# A helical minibinder against ribosomal protein uL6

The target was uL6, a protein of the large subunit of the bacterial ribosome.

Target sequence: MSRVGKQQIMIPAGVVAEVQPGLVKIKGPKGELQRIIDKRVTVNLTDGVLTCDVKNKENKTERALWGTFASHLKNMVIGVTQGFKKQLEINGVGYKVAMQGTDLKLEVGFSHSVIFKIPTGIKATVEKNQIALEGIDKELLGKTAAELRAVKKPEPYKGKGIKYLDEVVRRKAGKAVKGGS

Starting binder, a 72-residue miniprotein: DEEPTPEERRELGREQREALRLYVELYGEDEGREAYYRAMIAVMAIGTAEAKLRRLRAIRRRLERELEEARQ

Predicted structure:
Amino acid sequence: MSRVGKQQIMIPAGVVAEVQPGLVKIKGPKGELQRIIDKRVTVNLTDGVLTCDVKNKENKTERALWGTFASHLKNMVIGVTQGFKKQLEINGVGYKVAMQGTDLKLEVGFSHSVIFKIPTGIKATVEKNQIALEGIDKELLGKTAAELRAVKKPEPYKGKGIKYLDEVVRRKAGKAVKGGS
Amino acid sequence: DEEPTPEERRELGREQREALRLYVELYGEDEGREAYYRAMIAVMAIGTAEAKLRRLRAIRRRLERELEEARQ
């Protein structure tokens, strides 16, 4: 959880961080992200190191916010330098996925195809039954991946549906859970 | 709090710029920068400026050895 020394974020050379009233911007080779600074959080940039702090570290809510916001800043740096990727797979007889423009066309057992819209800032690609989502905004990527999975969540008996590639689907009838984490 | 001193901040900056230069010289602009950022993300996870500096200096020495070997 949040500790004093863990709320310092080194900004790599080549990444530009800017702190404005209520707003932090981070620009790198893969793009730019910004985030509104919660009124309870103080953010400073000095000589390539971002720090964040809260007024009352003894308050459980503020201590949690402190750690969460520091994590957001770190993820912004990672996003604008390396990006993030989430992989899902579609399983089931007759289930299919294909690109439709920049979006996904899904056949998952409904009476009709589902067109899953990919938001701006996320790139989707398909290979066989695997779907790769990429983007610099970790929260948007996570939300998009969760929404895609929610189109047809994996069922417990045969594992049909859309799952994260590393997801272990709970099985009934006493069989061991298949796959890795 | 293990906030870096002004001197440590300057040393962090210097070592990062040198590492970037060496990565680019070894692997070229695109692949070198990619490797540099990957390494800096790992350094960013280290808890103290002193430990970060030790890692950065180790990276620099490794890259200098690799560059010398490539020139032979």

The site comprised a target strand running through Q8, I9 and M10, the following loop with P12 and A13, and a helix bearing K74, V77, I78, T81 and Q82. The binder lay against it mainly through its first two helices. All structures and binding effects described here were computed, and none was measured. Each candidate was made from the best design so far and compared with it.

## The helices facing M10 and A13

The first candidate, combining L12M and R38A, was predicted to boost binding and became the best design so far. In helix 1, L12 had grazed target M10, and the more flexible methionine also brushed target V49. In helix 2, position 38 stayed in faint contact with target Q82 despite losing its long, charged side chain. These small differences did not show which edit mattered.

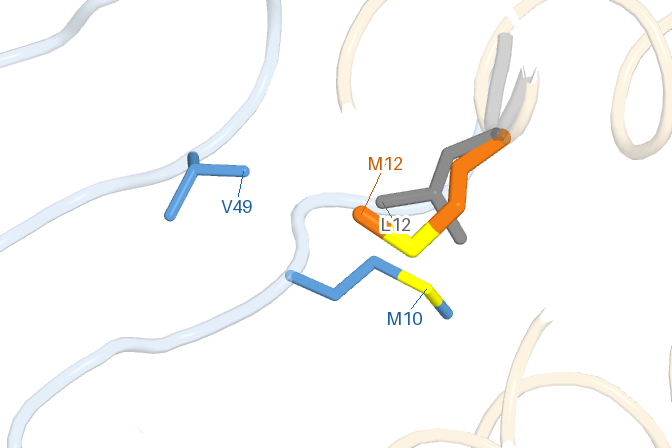
L12M beside target M10 and V49, with the old side chain gray, the new one orange and target residues blue. In every panel, a dashed line is a polar contact in that particular model; the discussion ignores those that don't recur across predictions.

Q16L, Y36A, M40Y and I41L together were predicted to diminish binding sharply, and the binder could no longer be placed reliably. Binder Q16 and Y36 had both hydrogen-bonded to the backbone of target A13, which leucine and alanine side chains cannot do. M40 had rested on target P12, and I41 on target I78 and Q82. Lost hydrogen bonds were a plausible cause, although altered packing could have contributed.

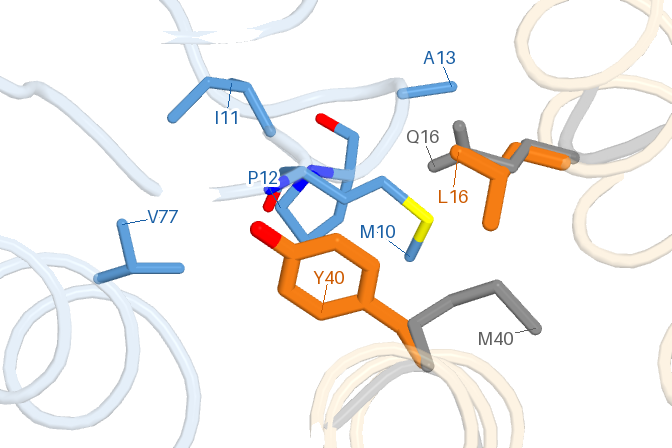
Q16L and M40Y laid onto the earlier pose, with target M10, I11, P12, A13 and V77.

Y36Q alone was also predicted to diminish binding greatly, leaving the binding position uncertain. The tyrosine had lain against target A13 while bonding to its backbone. Glutamine can form hydrogen bonds too, so the result suggested that the ring's reach and flat surface were needed as well. The edit was dropped.

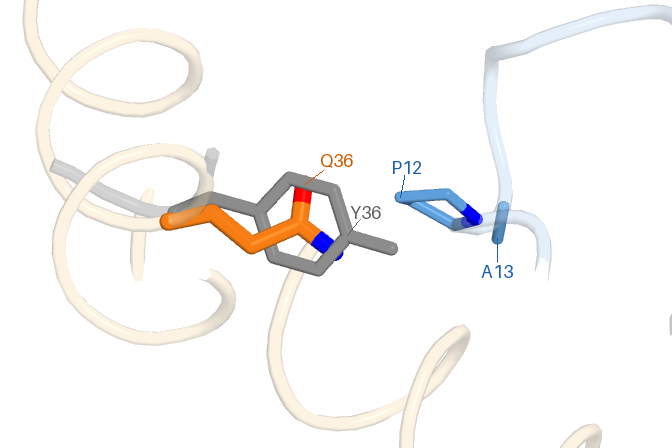
Y36Q laid onto the earlier pose, near target P12 and A13.

For R17N, Y36E, Y37I and I41T, the prediction was again severely diminished binding, with no dependable placement. Binder R17 had only skimmed target A13, but Y37 had covered target P12, P29 and T81 and bonded to the G14 backbone. This candidate removed both aromatic rings and made position 41, beside target I78, smaller and more polar. No single edit could be blamed.

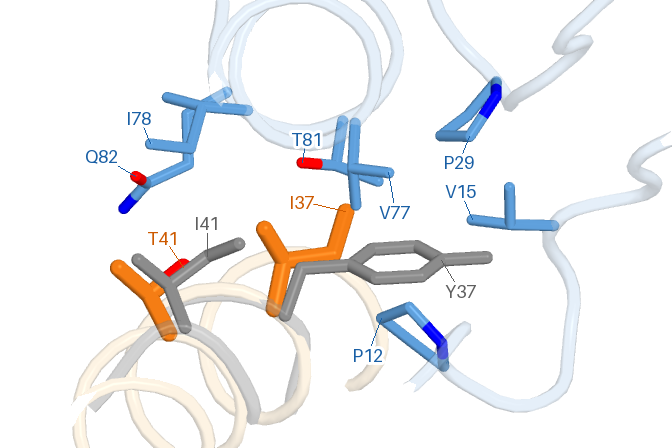
Y37I and I41T laid onto the earlier pose, with target P12, V15, P29, V77, I78, T81 and Q82.

## The end of helix 2 and the binder's N terminus

G47T left predicted binding essentially unchanged and was not kept. The glycine, in the loop after helix 2, had no lasting contact with the target. Threonine just reached target R3, while binder Y37 lost its bond to the target G14 backbone. The loop appeared to tolerate a small side chain without profiting from it.

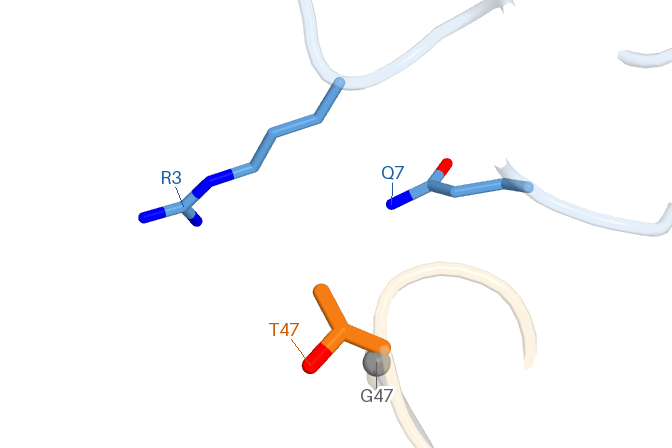
G47T near target R3 and Q7.

A45L was predicted to boost binding and was carried forward. Alanine had made no persistent contact, and leucine only brushed target K74. More changed nearby in helix 2, where I41 gained target V77, and M44 gave up target P12 for I9 and I78. The leucine may have helped indirectly, seating its neighbours against this hydrophobic patch.

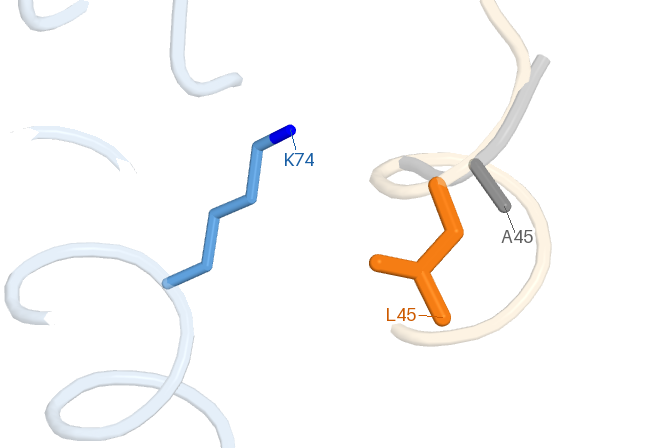
A45L beside target K74.

Pairing E2Q with V43S was predicted to diminish binding, and the pair was discarded. Binder position 2 lost its backbone hydrogen bond to target Q8, and the small, polar serine lost valine's contact with target M10. Elsewhere, binder R9 let go of the target T46 backbone, and Q16 moved from target P12 and A13 to the I11 backbone. A new backbone bond between binder M44 and target M10, and contact between binder L45 and target Q7, apparently did not compensate.

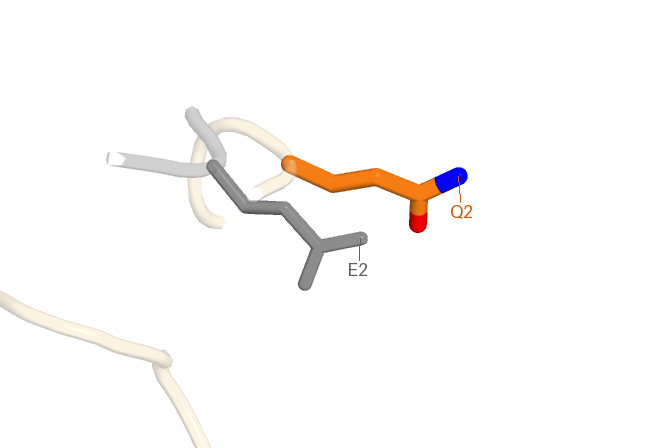
E2Q, with the old binder laid onto the new pose and no target residue close enough to draw.

E3L with P4A made no appreciable difference to predicted binding and was set aside. In the binder's N-terminal loop, leucine kept position 3 against target Q8 but could not keep the salt bridge to target K6. Alanine, which has the backbone NH that proline lacks, formed a backbone hydrogen bond to Q8. Binder R9 lost its bond to target T46, so gains and losses may have cancelled.

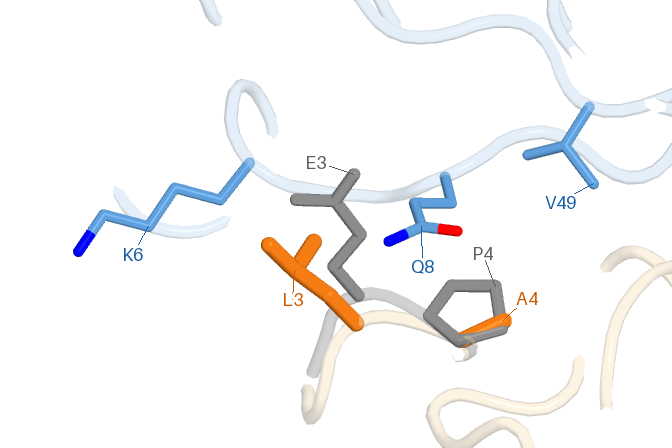
E3L and P4A with target K6, Q8 and V49.

## The outer surface and the contact face of helix 2

Predicted binding held level with D30K and E68R, which were not adopted. These positions, in helices 2 and 3, had no stable contact with the target before or after. That probably explained why reversing both charges mattered so little.

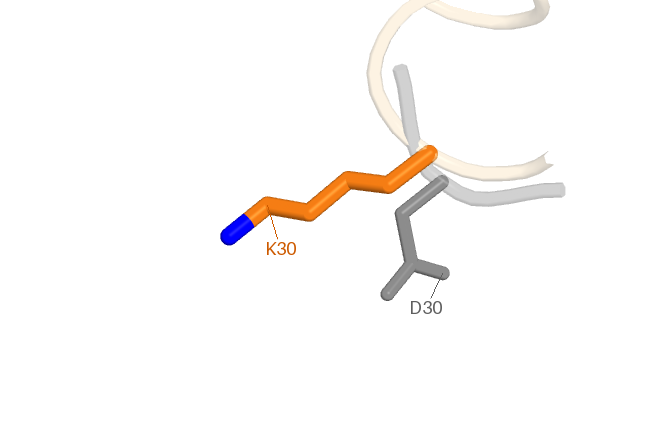
D30K, with no target residue close enough to draw.

The combination of Y36I, M40Y, I41V and M44Y was predicted to diminish binding drastically, and no reliable arrangement of the complex emerged. It removed binder Y36's bond to target A13 and shortened I41, which had touched target V77, I78 and Q82. It also put rigid rings in place of flexible methionines, over target P12 and between the target's strand and helix. Any of these could have spoiled the fit.

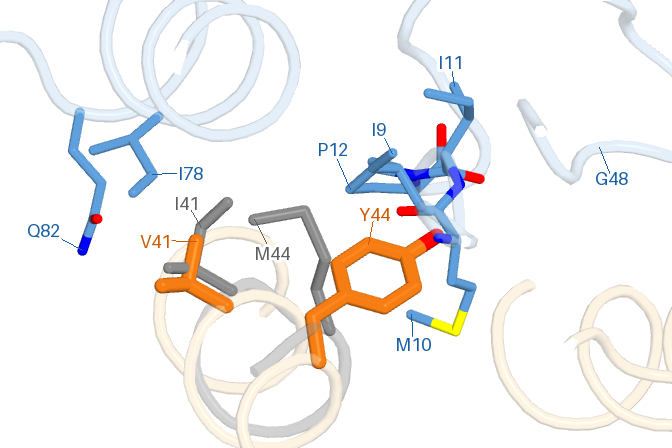
M44Y and I41V laid onto the earlier pose, with target I9, M10, I11, P12, G48, I78 and Q82.

Y37D by itself brought a steep predicted fall in binding, with the binder's position unresolved. The tyrosine had spread across target P12, G14, P29 and T81 and bonded to the G14 backbone. Proline rings pair well with aromatic faces, and a short, charged aspartate probably could neither cover them nor tolerate burial there.

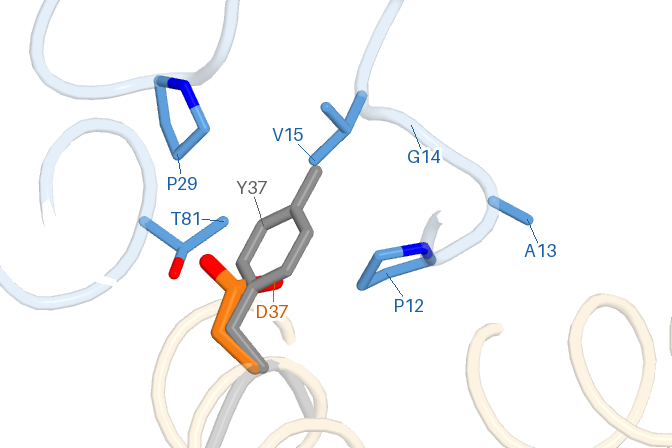
Y37D laid onto the earlier pose, with target P12, A13, G14, V15, P29 and T81.

M40A was predicted to leave binding about where it was, and was not retained at this stage. Alanine still touched target P12, and binder Y36 now reached it too. Binder Y37 gained a bond to the target A13 backbone as Q16 switched from A13 to I11, while R9 lost its bond to target T46 and M44 slipped off target M10. The interface seemed able to rearrange around a smaller residue.

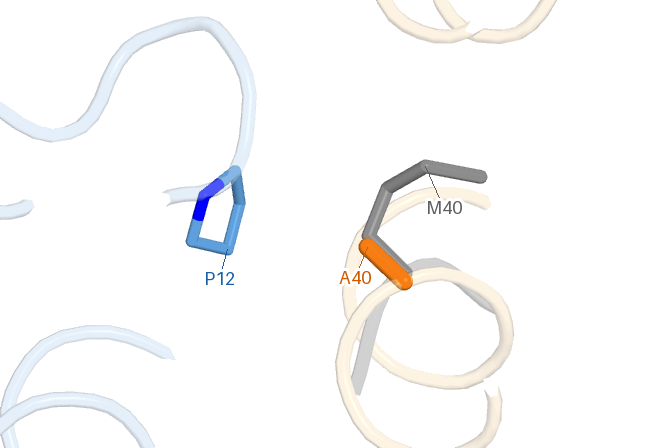
M40A against target P12.

On its own, M44Y was predicted to diminish binding heavily, and the complex had no trustworthy placement. The methionine had nestled among target I9, M10, K74, V77 and I78. Its slender, flexible chain likely fitted a space that could not take a broad ring with a polar tip.

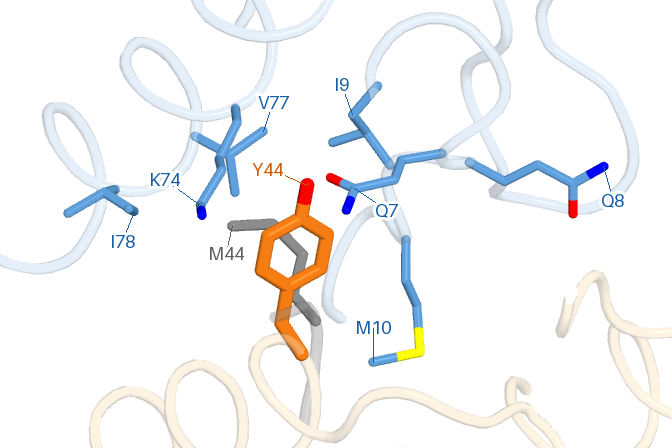
M44Y with target Q7, Q8, I9, M10, K74, V77 and I78.

## Along the target's Q8–M10 strand

P4A, now without E3L, was predicted to boost binding and joined the best design so far. Proline had only grazed target Q8 and V49, whereas alanine again formed a backbone hydrogen bond to Q8. Freeing the backbone NH was the likely benefit. This time binder R9 kept its bond to target T46, which may explain the contrast with the earlier pair.

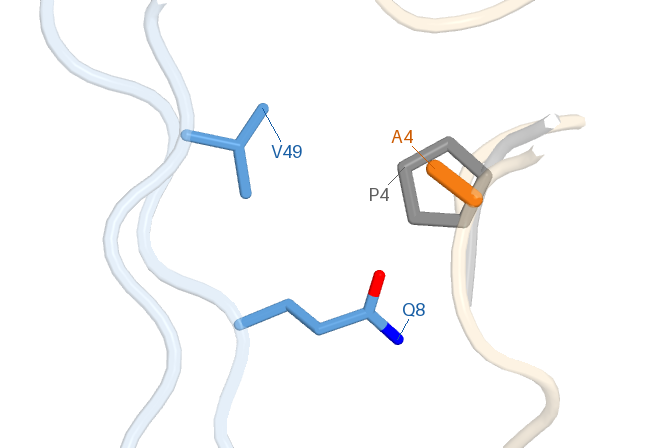
P4A near target Q8 and V49.

Adding E3L, D30K, M40A and K52M was predicted to boost binding further, and all were kept. Binder E3, by then touching only target Q8, became a leucine that also met target V4. K30 stayed off the interface. A40 remained on target P12, with Q16, Y36 and Y37 making the same new contacts as for M40A alone. In helix 3, M52 replaced a charged lysine against target M10, plausibly a better nonpolar match. K52M was the only edit not tried before, but the gain could not be assigned to it alone.

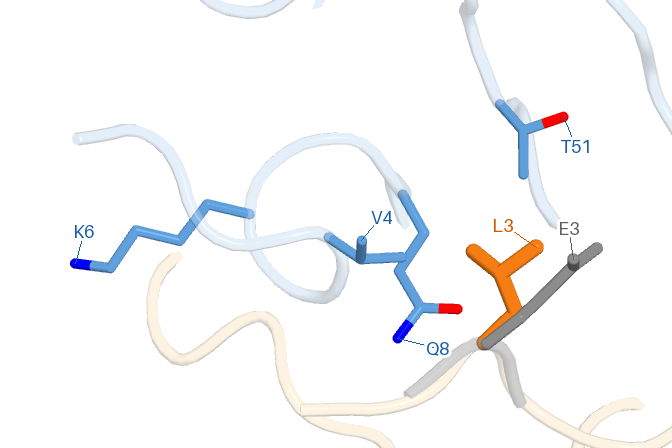
E3L with target V4, K6, Q8 and T51.

## The assembled interface

That candidate was the best overall, carrying E3L, P4A, L12M, D30K, R38A, M40A, A45L and K52M. It was predicted to bind far better than the starting design, with a confidently modelled interface.

Final sequence: DELATPEERREMGREQREALRLYVELYGEKEGREAYYAAAIAVMLIGTAEAMLRRLRAIRRRLERELEEARQ

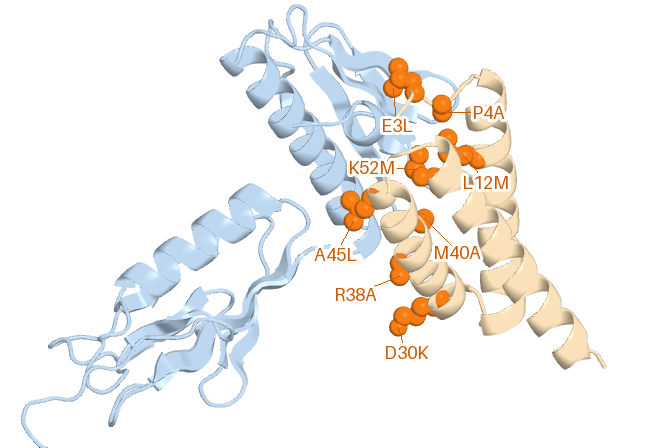
The whole final complex, with the target pale blue, the binder pale orange and side chains that differ from the start as orange spheres.

The predictions favored tyrosines at binder positions 36 and 37, covering the target's P12 loop and bonding to its backbone. They favored a flexible methionine at 44 between the target's strand and helix, with I41 alongside on target V77 and I78 and leucine at 45. Alanine sufficed at 40. Nonpolar binder residues M12, V43 and M52 gathered around target M10, and binder R9 and Q16 bonded to the target backbone, although these positions were never tested singly. At position 4, the predictions preferred a backbone free to bond to target Q8.

They argued against replacing either tyrosine with a shorter polar or charged residue, placing a bulky ring at 44, or combining serine at 43 with glutamine at 2. Reversing charges away from the site offered no predicted benefit by itself.